# Redesigning a minibinder for Theileria LSm1

The target is the U6 snRNA-associated Sm-like protein LSm1 from Theileria.

Target sequence: MSPESDLDPTPHWICSLEDELGSLIWVTLRDDTFYVGLFKSFDQFGNIVITDAVKKIILNNKRSFSDIYCGYTVIRGESISYFCAIDVILYLNLFNYESLVDRSWVNKLYNMAKVRGINYGSMKFDVVLNYIPIEEALRLEKLENESKGYTKLSIDDIIANE

Starting binder: SKEEVIKKLEELKEKGKVGLFAVAEDGKPALPGILISDDDSEEEKKAYRKLLKEFGKKFNVKIYLFNQ

Folding the sequences together gives this model.
Amino acid sequence: MSPESDLDPTPHWICSLEDELGSLIWVTLRDDTFYVGLFKSFDQFGNIVITDAVKKIILNNKRSFSDIYCGYTVIRGESISYFCAIDVILYLNLFNYESLVDRSWVNKLYNMAKVRGINYGSMKFDVVLNYIPIEEALRLEKLENESKGYTKLSIDDIIANE
Amino acid sequence: SKEEVIKKLEELKEKGKVGLFAVAEDGKPALPGILISDDDSEEEKKAYRKLLKEFGKKFNVKIYLFNQ
Repeated sequence: MSPESDLDPTPHWICSLEDELGSLIWVTLRDDTFYVGLFKSFDQFGNIVITDAVKKIILNNKRSFSDIYCGYTVIRGESISYFCAIDVILYLNLFNYESLVDRSWVNKLYNMAKVRGINYGSMKFDVVLNYIPIEEALRLEKLENESKGYTKLSIDDIIANE
Repeated sequence: SKEEVIKKLEELKEKGKVGLFAVAEDGKPALPGILISDDDSEEEKKAYRKLLKEFGKKFNVKIYLFNQ
């Protein structure tokens, strides 16, 4: 029985994070980075621990991605913009690892999908991202980041009225 | 509508504001990839959060917003 802190109530939305423990989660940070990993634990301040975590490098213009393996990772709640759980099969259909030579870390995800007996086959996506070597991905990310400086959005452009 | 949310996300992606989003052809939930940067104005952040909430509602994805 864990001690209950009657003097420091946990916000309701943090309590709901319990529902996602053990899931593959996608985490978007306030510094414009993405992490994916297995949701291991959280605390009352929204700090989270993910395992087999990777930092995603996404190159939509090239329909490509790469991963930086981070392993066991603590992310402070104040750094997080938002996260959501991902279906492992959806993830593996969206992120194509066929070109990755050393798959040791991602094999865990393949095993999770295999245990579920899930071969929904090919989900049809408009977007499938193909793994590329980390060196190339970092170079392309640098070029894309330079081009993002030209993008401006008004609030009206982002949402309809209200 | 789902179509309006997708169109808006595609516009943001063309402008470099969305890292990734995906919706399966059958409409199953996917990833919203909206970047909410510290450098964005408070008005922009509010608009991006609203779009994330609409994505979650239209595609039945639980999105956990932090630091609201």

All structures and binding effects here are computed predictions, not measurements.

1. The first candidate, with alanine in place of Gly19 and serine in place of Ala24, shows a predicted gain in affinity. In the binder's first strand, residue 19 trades a backbone hydrogen bond to target Asn60 for contact with target Phe34, whose ring suits a methyl group. Loop residue 24 moves from target Phe125 to Met123. Either change could be responsible, and both enter the current lead.

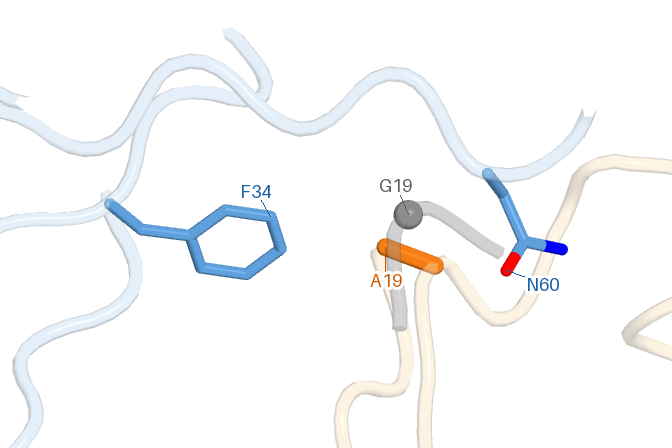
Alanine (orange) in place of Gly19 (gray), with target Phe34 and Asn60 (blue). Dashes in these pictures mark polar contacts in a single prediction; only those that persist from model to model count as bonds in the text.

2. Methionine in place of Lys28 registers as making little difference to predicted affinity. This loop lysine lies near target Arg116, a like charge. Methionine removes that pairing but finds no steady partner, and binder Pro32 loses contact with target Tyr82. The current lead stays.

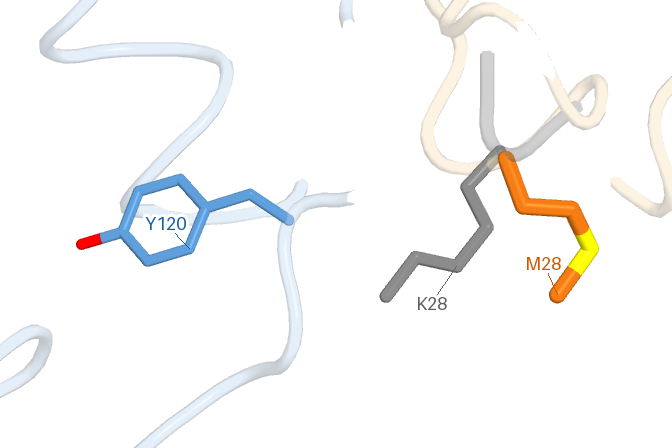
Methionine in place of Lys28, with target Tyr120.

3. The complex with glutamine in place of Lys13 and methionine in place of Gly33 is predicted to be weaker than the current lead's. Residue 13, in the first helix, still only grazes target Asn60. In the second strand, Met33 reaches target Trp26, where glycine only skimmed Phe34 and Tyr82. That added contact doesn't explain the loss, and neither change is kept.

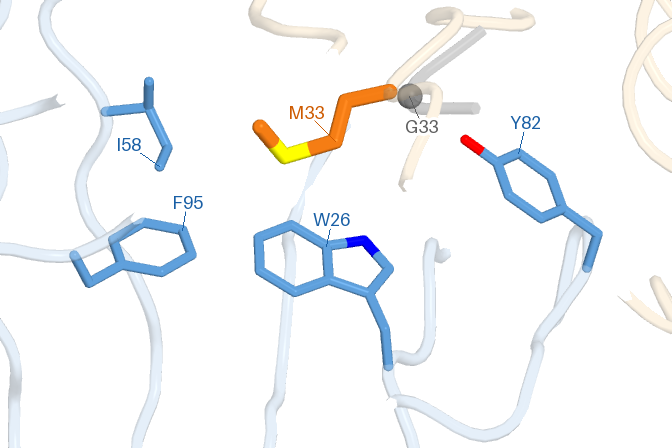
Methionine in place of Gly33, with target Trp26, Ile58, Tyr82 and Phe95.

4. With aspartate in place of Glu10 and alanine in place of Leu20, the modeled interaction is about as strong as before. Helix residue 10 remains peripheral. Strand residue 20 gives up its hydrophobic fit against target Ile58, Leu94 and Phe95, but binder Ala19 now meets Ile58, which may partly compensate. The current lead stands.

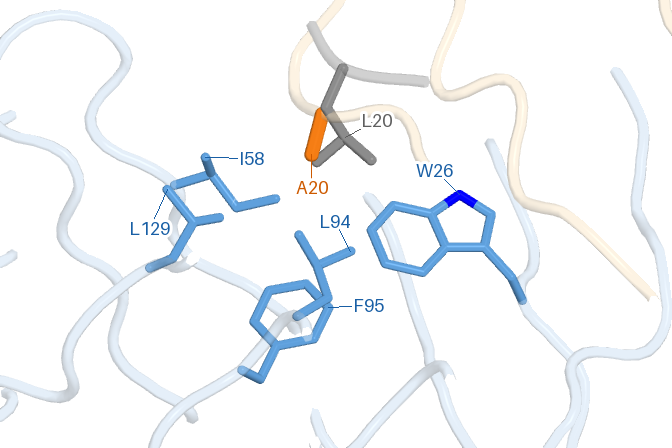
Alanine in place of Leu20, with target Trp26, Ile58, Leu94, Phe95 and Leu129.

5. Next is the binder carrying glutamate in place of Lys13 and alanine in place of Phe21, which roughly matches the current lead in predicted binding. Glu13 forms a salt bridge with the target's Lys62, while strand residue 21 loses a faint contact with target Asp126. The effects may cancel, or both may be small. Neither change is adopted.

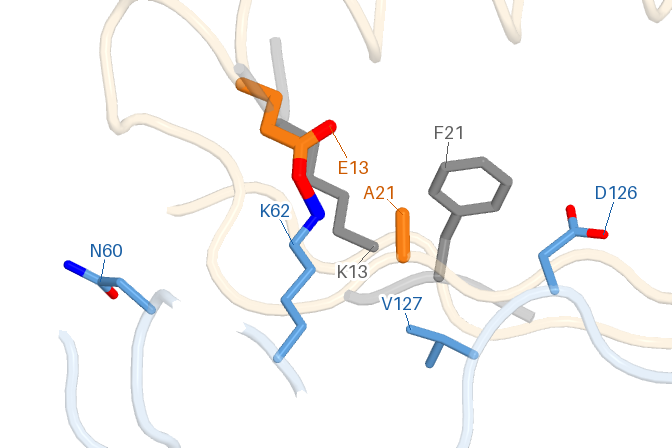
Glutamate in place of Lys13 and alanine in place of Phe21, with target Asn60, Lys62, Asp126 and Val127.

6. The candidate with valine in place of Leu52 and tyrosine in place of Asn67 shows a large predicted loss in affinity. In the current lead, Leu52 of the second helix rests on target Tyr82, and loop residue Asn67 hydrogen-bonds to the backbone of target Ile80. A shorter side chain or a bulky ring could disrupt these contacts, but the candidate cannot be placed reliably, and it is dropped.

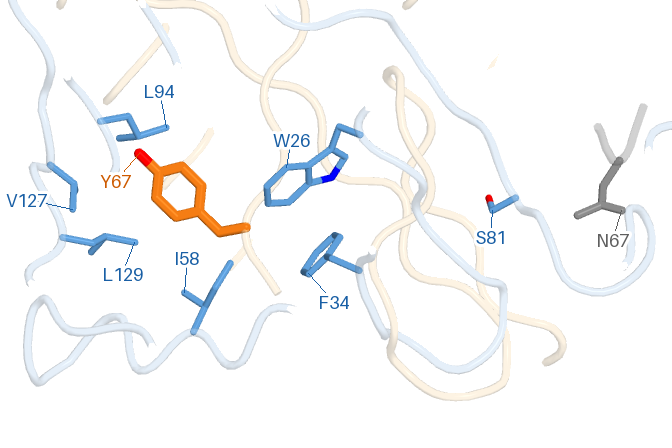
Tyrosine in place of Asn67, overlaid on the earlier pose, with target residues including Trp26, Phe34 and Ser81.

7. Isoleucine in place of Leu65 and glutamate in place of Phe66 point to lower predicted affinity. Loop residue Phe66 nestles among target Trp13, Gly46, Gly77, Ile80 and Phe83. Glutamate keeps only the Ile80 contact and the backbone hydrogen bond with target Ser81, while residue 65 stays marginal. A charge in this largely nonpolar pocket is the likelier cause, though both changes are discarded.

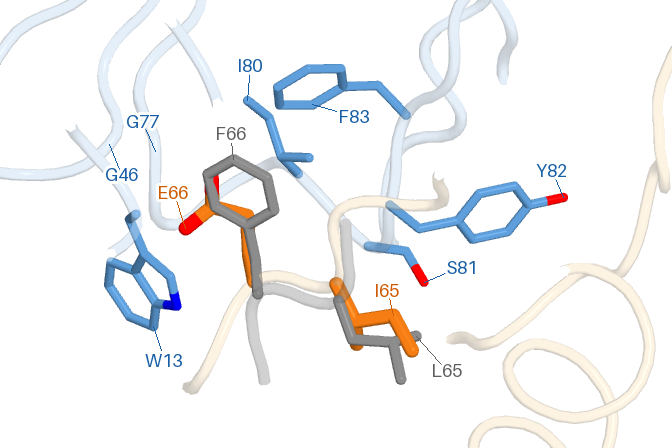
Isoleucine in place of Leu65 and glutamate in place of Phe66, with target residues including Trp13, Ile80, Ser81 and Phe83.

8. The complex with leucine in place of Ala30 and aspartate in place of Ser37 is modeled as less tight, so the current lead remains. Strand residue 30 meets target Leu90 either way. Loop residue Ser37 only brushes target Arg30 and Asp32, whereas aspartate puts a negative charge beside Asp32, suggesting repulsion.

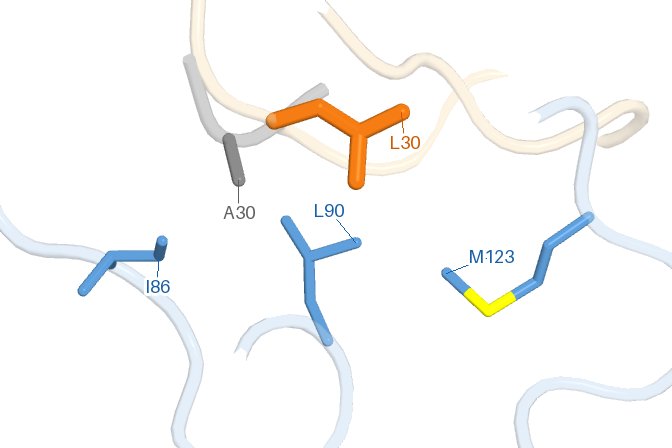
Leucine in place of Ala30, with target Ile86, Leu90 and Met123.

9. With lysine in place of Leu31 and valine in place of Tyr64, the predicted interaction is severely undermined. In the current lead, strand residue Leu31 lies against target Trp26. Loop residue Tyr64 contacts target Ser16, Leu17 and Phe83 and hydrogen-bonds to Glu20. Lysine brings charge to a nonpolar contact, and valine lacks tyrosine's reach and hydroxyl. Either could matter, but this rejected candidate has no trustworthy bound structure to inspect.

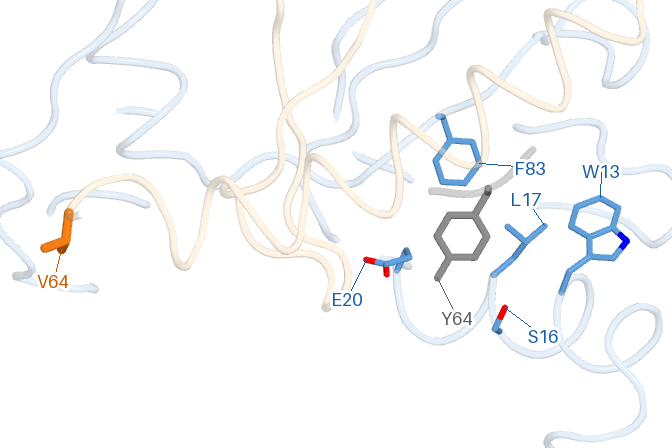
Valine in place of Tyr64, overlaid on the earlier pose, with target Trp13, Ser16, Leu17, Glu20 and Phe83.

10. The binder carrying glutamate in place of Ser24 and arginine in place of Ile36 falls far below the current lead in predicted binding. Both are loop positions. Residue 24 leaves target Met123 and only skims Lys124. Arg36 leans on target Phe34, where isoleucine lightly touched Arg30, Ser81 and Tyr82. The binder as a whole shifts, making blame hard to assign, and the pair is set aside.

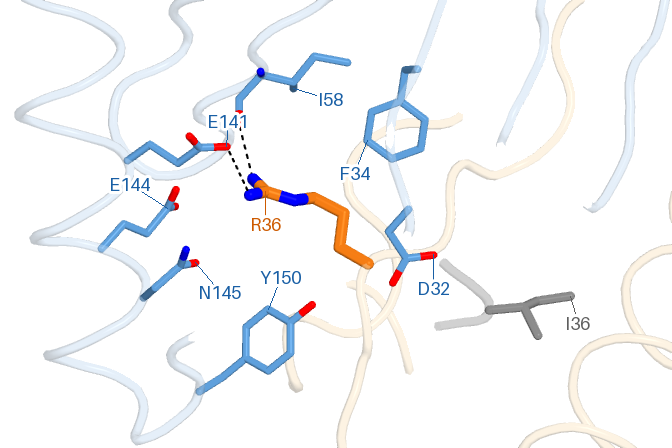
Arginine in place of Ile36, with the old binder overlaid on the new pose and target residues including Asp32, Phe34 and Ile58.

11. The candidate with valine in place of Gly33 shows a predicted gain in affinity. Glycine hardly reaches target Phe34 and Tyr82, while valine sits against Trp26 and Phe34. Its compact, branched side chain suits a strand and probably fills space beside these rings. The gain comes even though binder Pro32 loses contact with target Tyr82, and Val33 joins the current lead.

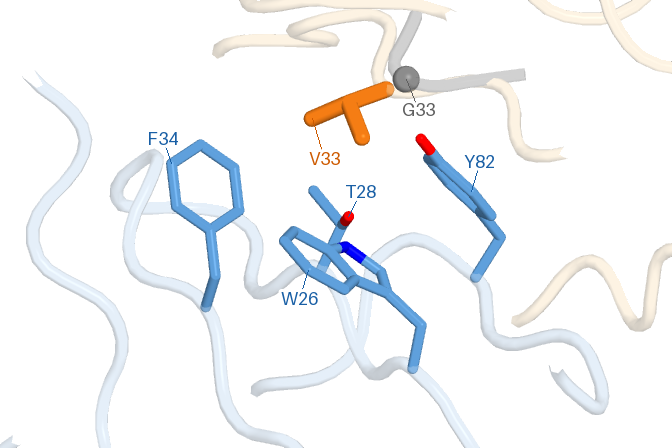
Valine in place of Gly33, with target Trp26, Thr28, Phe34 and Tyr82.

12. Glutamate in place of Asp39 and valine in place of Leu52 register as a predicted affinity loss. Loop residue 39 has no steady target partner in either form, and residue 52 still meets target Tyr82. Some contacts even appear elsewhere, so the contacts leave this result unexplained. The current lead holds.

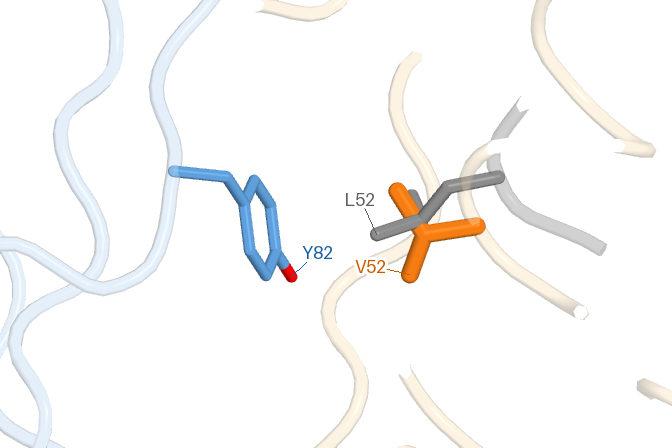
Valine in place of Leu52, with target Tyr82.

13. The complex with aspartate in place of Phe21 and isoleucine in place of Leu65 is predicted to be looser than the current lead's. In that design, Phe21 now lies against target Asp126. Aspartate loses this contact, perhaps through charge repulsion, and only grazes target Val127. Residue 65 stays loosely beside target Ser81 and Tyr82. The effects can't be separated, and neither change is kept.

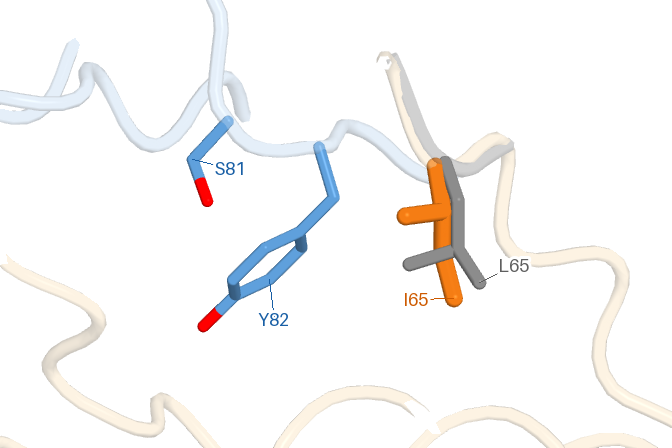
Isoleucine in place of Leu65, with target Ser81 and Tyr82.

14. With tyrosine in place of Pro29 and phenylalanine in place of Leu65, the modeled interaction is reinforced. Loop residue 29 keeps target Asp87 and Leu90 but releases Met123, which binder Ser24 picks up. Phe65 turns a glancing contact with target Tyr82 into a solid one, plausibly because aromatic rings fit well together. The credit belongs to the pair, and both enter the current lead.

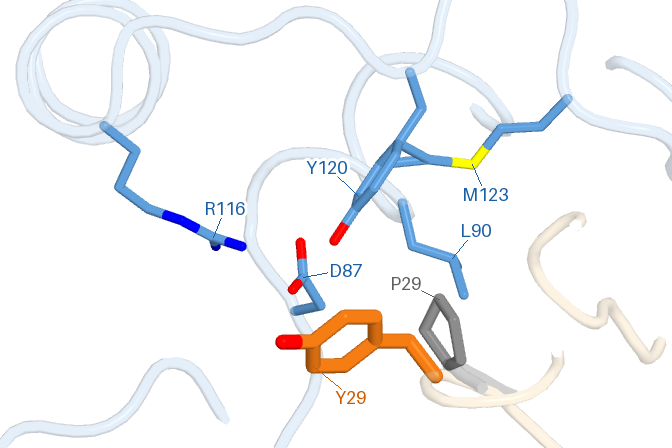
Tyrosine in place of Pro29, with target Asp87, Leu90, Arg116, Tyr120 and Met123.

15. Next comes the binder carrying leucine in place of Lys13 and asparagine in place of Leu35, which badly trails the current lead in predicted binding. Residue 13 still brushes target Asn60, and loop residue 35 still meets target Asp32 and Phe34. Elsewhere, binder Lys8 lets go of target Asp157 and Ile158, and binder Ala19 loses a backbone hydrogen bond to Asn60 that the current lead has regained. The pair is dropped.

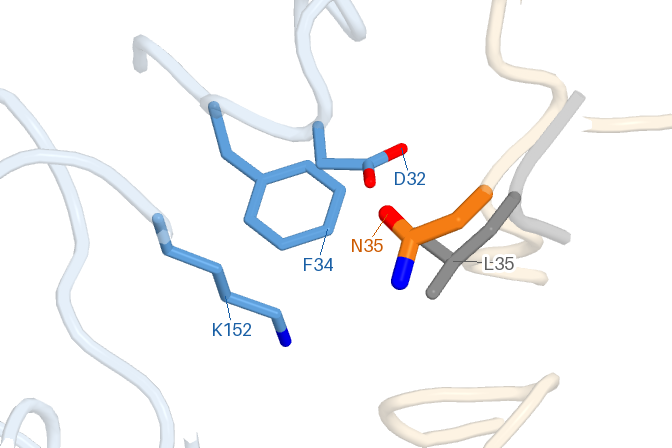
Asparagine in place of Leu35, with target Asp32, Phe34 and Lys152.

16. The candidate with leucine in place of both Lys13 and Phe21 shows a predicted loss in affinity. Phe21 has no steady partner in the current lead, and the leucines only skim target Asn60 and Val127. Binder Ala19 again loses its bond to Asn60, while binder Ser24 and Tyr29 leave target Met123 and Asp87, respectively. The harm may be indirect, and the current lead stays.

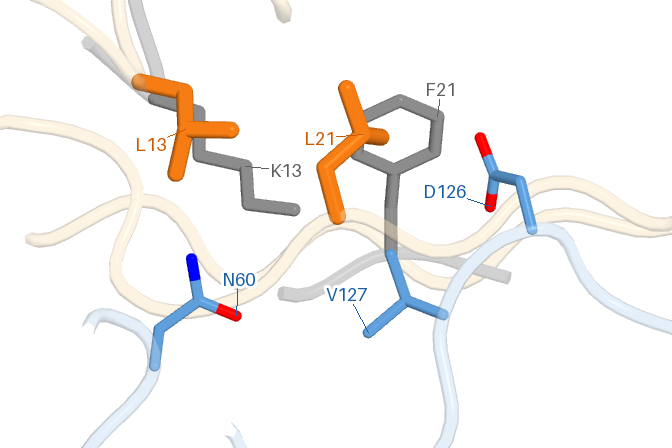
Leucine in place of Lys13 and Phe21, with target Asn60, Asp126 and Val127.

17. Asparagine in place of Leu35, on its own, registers as a large predicted affinity loss. It keeps contact with target Asp32 but loses Phe34, and a new backbone hydrogen bond between binder Asp38 and target Arg30 doesn't rescue it. A polar amide is probably a poor substitute for leucine beside that ring, even when they touch, as in candidate 15. Leu35 stays.

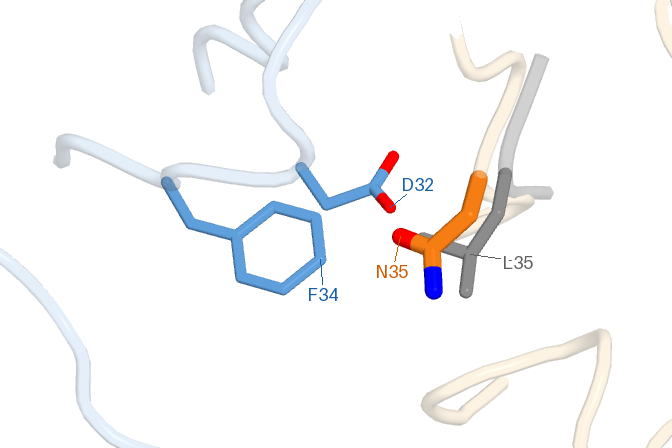
Asparagine in place of Leu35, with target Asp32 and Phe34.

18. The complex with leucine in place of Phe21 and asparagine in place of Leu35 is predicted to be less tight than the current lead's. Residue 35 again loses target Phe34, Leu21 hardly reaches target Val127, and binder Lys8 and Lys15 lose contacts near the target's C-terminus. The contacts don't explain why the drop is milder than with Asn35 alone. Neither change is adopted.

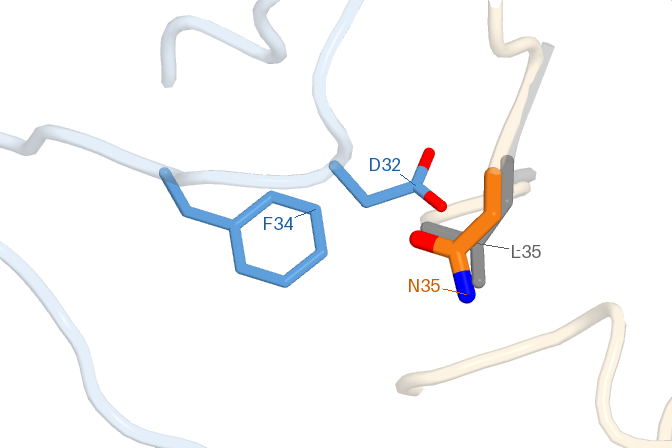
Asparagine in place of Leu35, shown with target Asp32 and Phe34.

19. With only leucine in place of Lys13, the predicted interaction is undermined. Both side chains merely graze target Asn60, but binder Ala19 loses its backbone hydrogen bond to that residue, as in every Leu13 candidate. Leucine may therefore disturb how the first strand sits. Lys13 is retained.

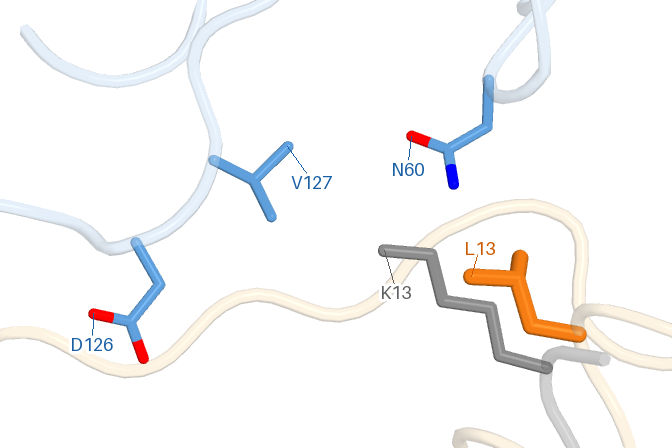
Leucine in place of Lys13, with target Asn60, Asp126 and Val127.

The best design overall is candidate 14, which carries Ala19, Ser24, Tyr29, Val33 and Phe65. It is predicted to bind far better than the starting binder, and its interface is modeled with confidence.

Final binder: SKEEVIKKLEELKEKGKVALFAVSEDGKYALPVILISDDDSEEEKKAYRKLLKEFGKKFNVKIYFFNQ

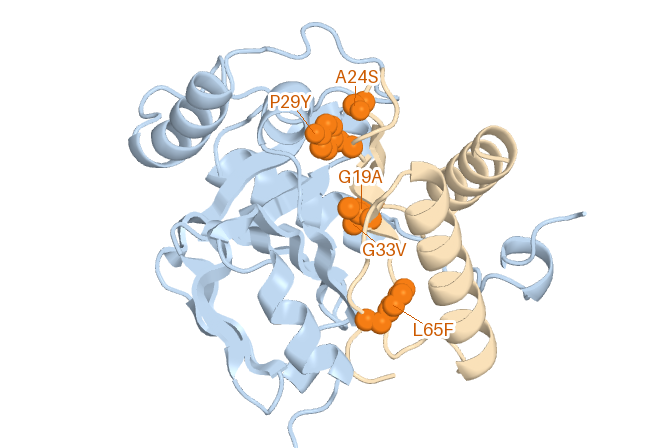
The final complex, with the target pale blue, the binder pale orange and side chains that differ from the start as orange spheres.

For this target, the predictions favor an aromatic stretch near the binder's C-terminus. Tyr64 hydrogen-bonds to target Glu20, Phe65 rests on target Tyr82, and Phe66 fills the pocket around target Trp13, Ile80 and Phe83. Backbone hydrogen bonds to target Ser81 and Phe83 align the stretch, and binder Asn67 adds bonds to the neighboring target backbone.

They also favor nonpolar side chains against target Trp26 and Phe34, supplied by Ala19, Leu31, Val33 and Leu35. The evidence is cleanest for Val33 and Leu35, since both positions are tested alone. Ala19 with Ser24, and Tyr29 with Phe65, are supported only as pairs.

The predictions argue directly against asparagine at binder position 35 and leucine at 13. Paired changes also suggest avoiding acidic residues at 21, 37 and 66, lysine at 31, smaller side chains at 52 and 64, a bulky ring at 67, and glutamate at 24 combined with arginine at 36.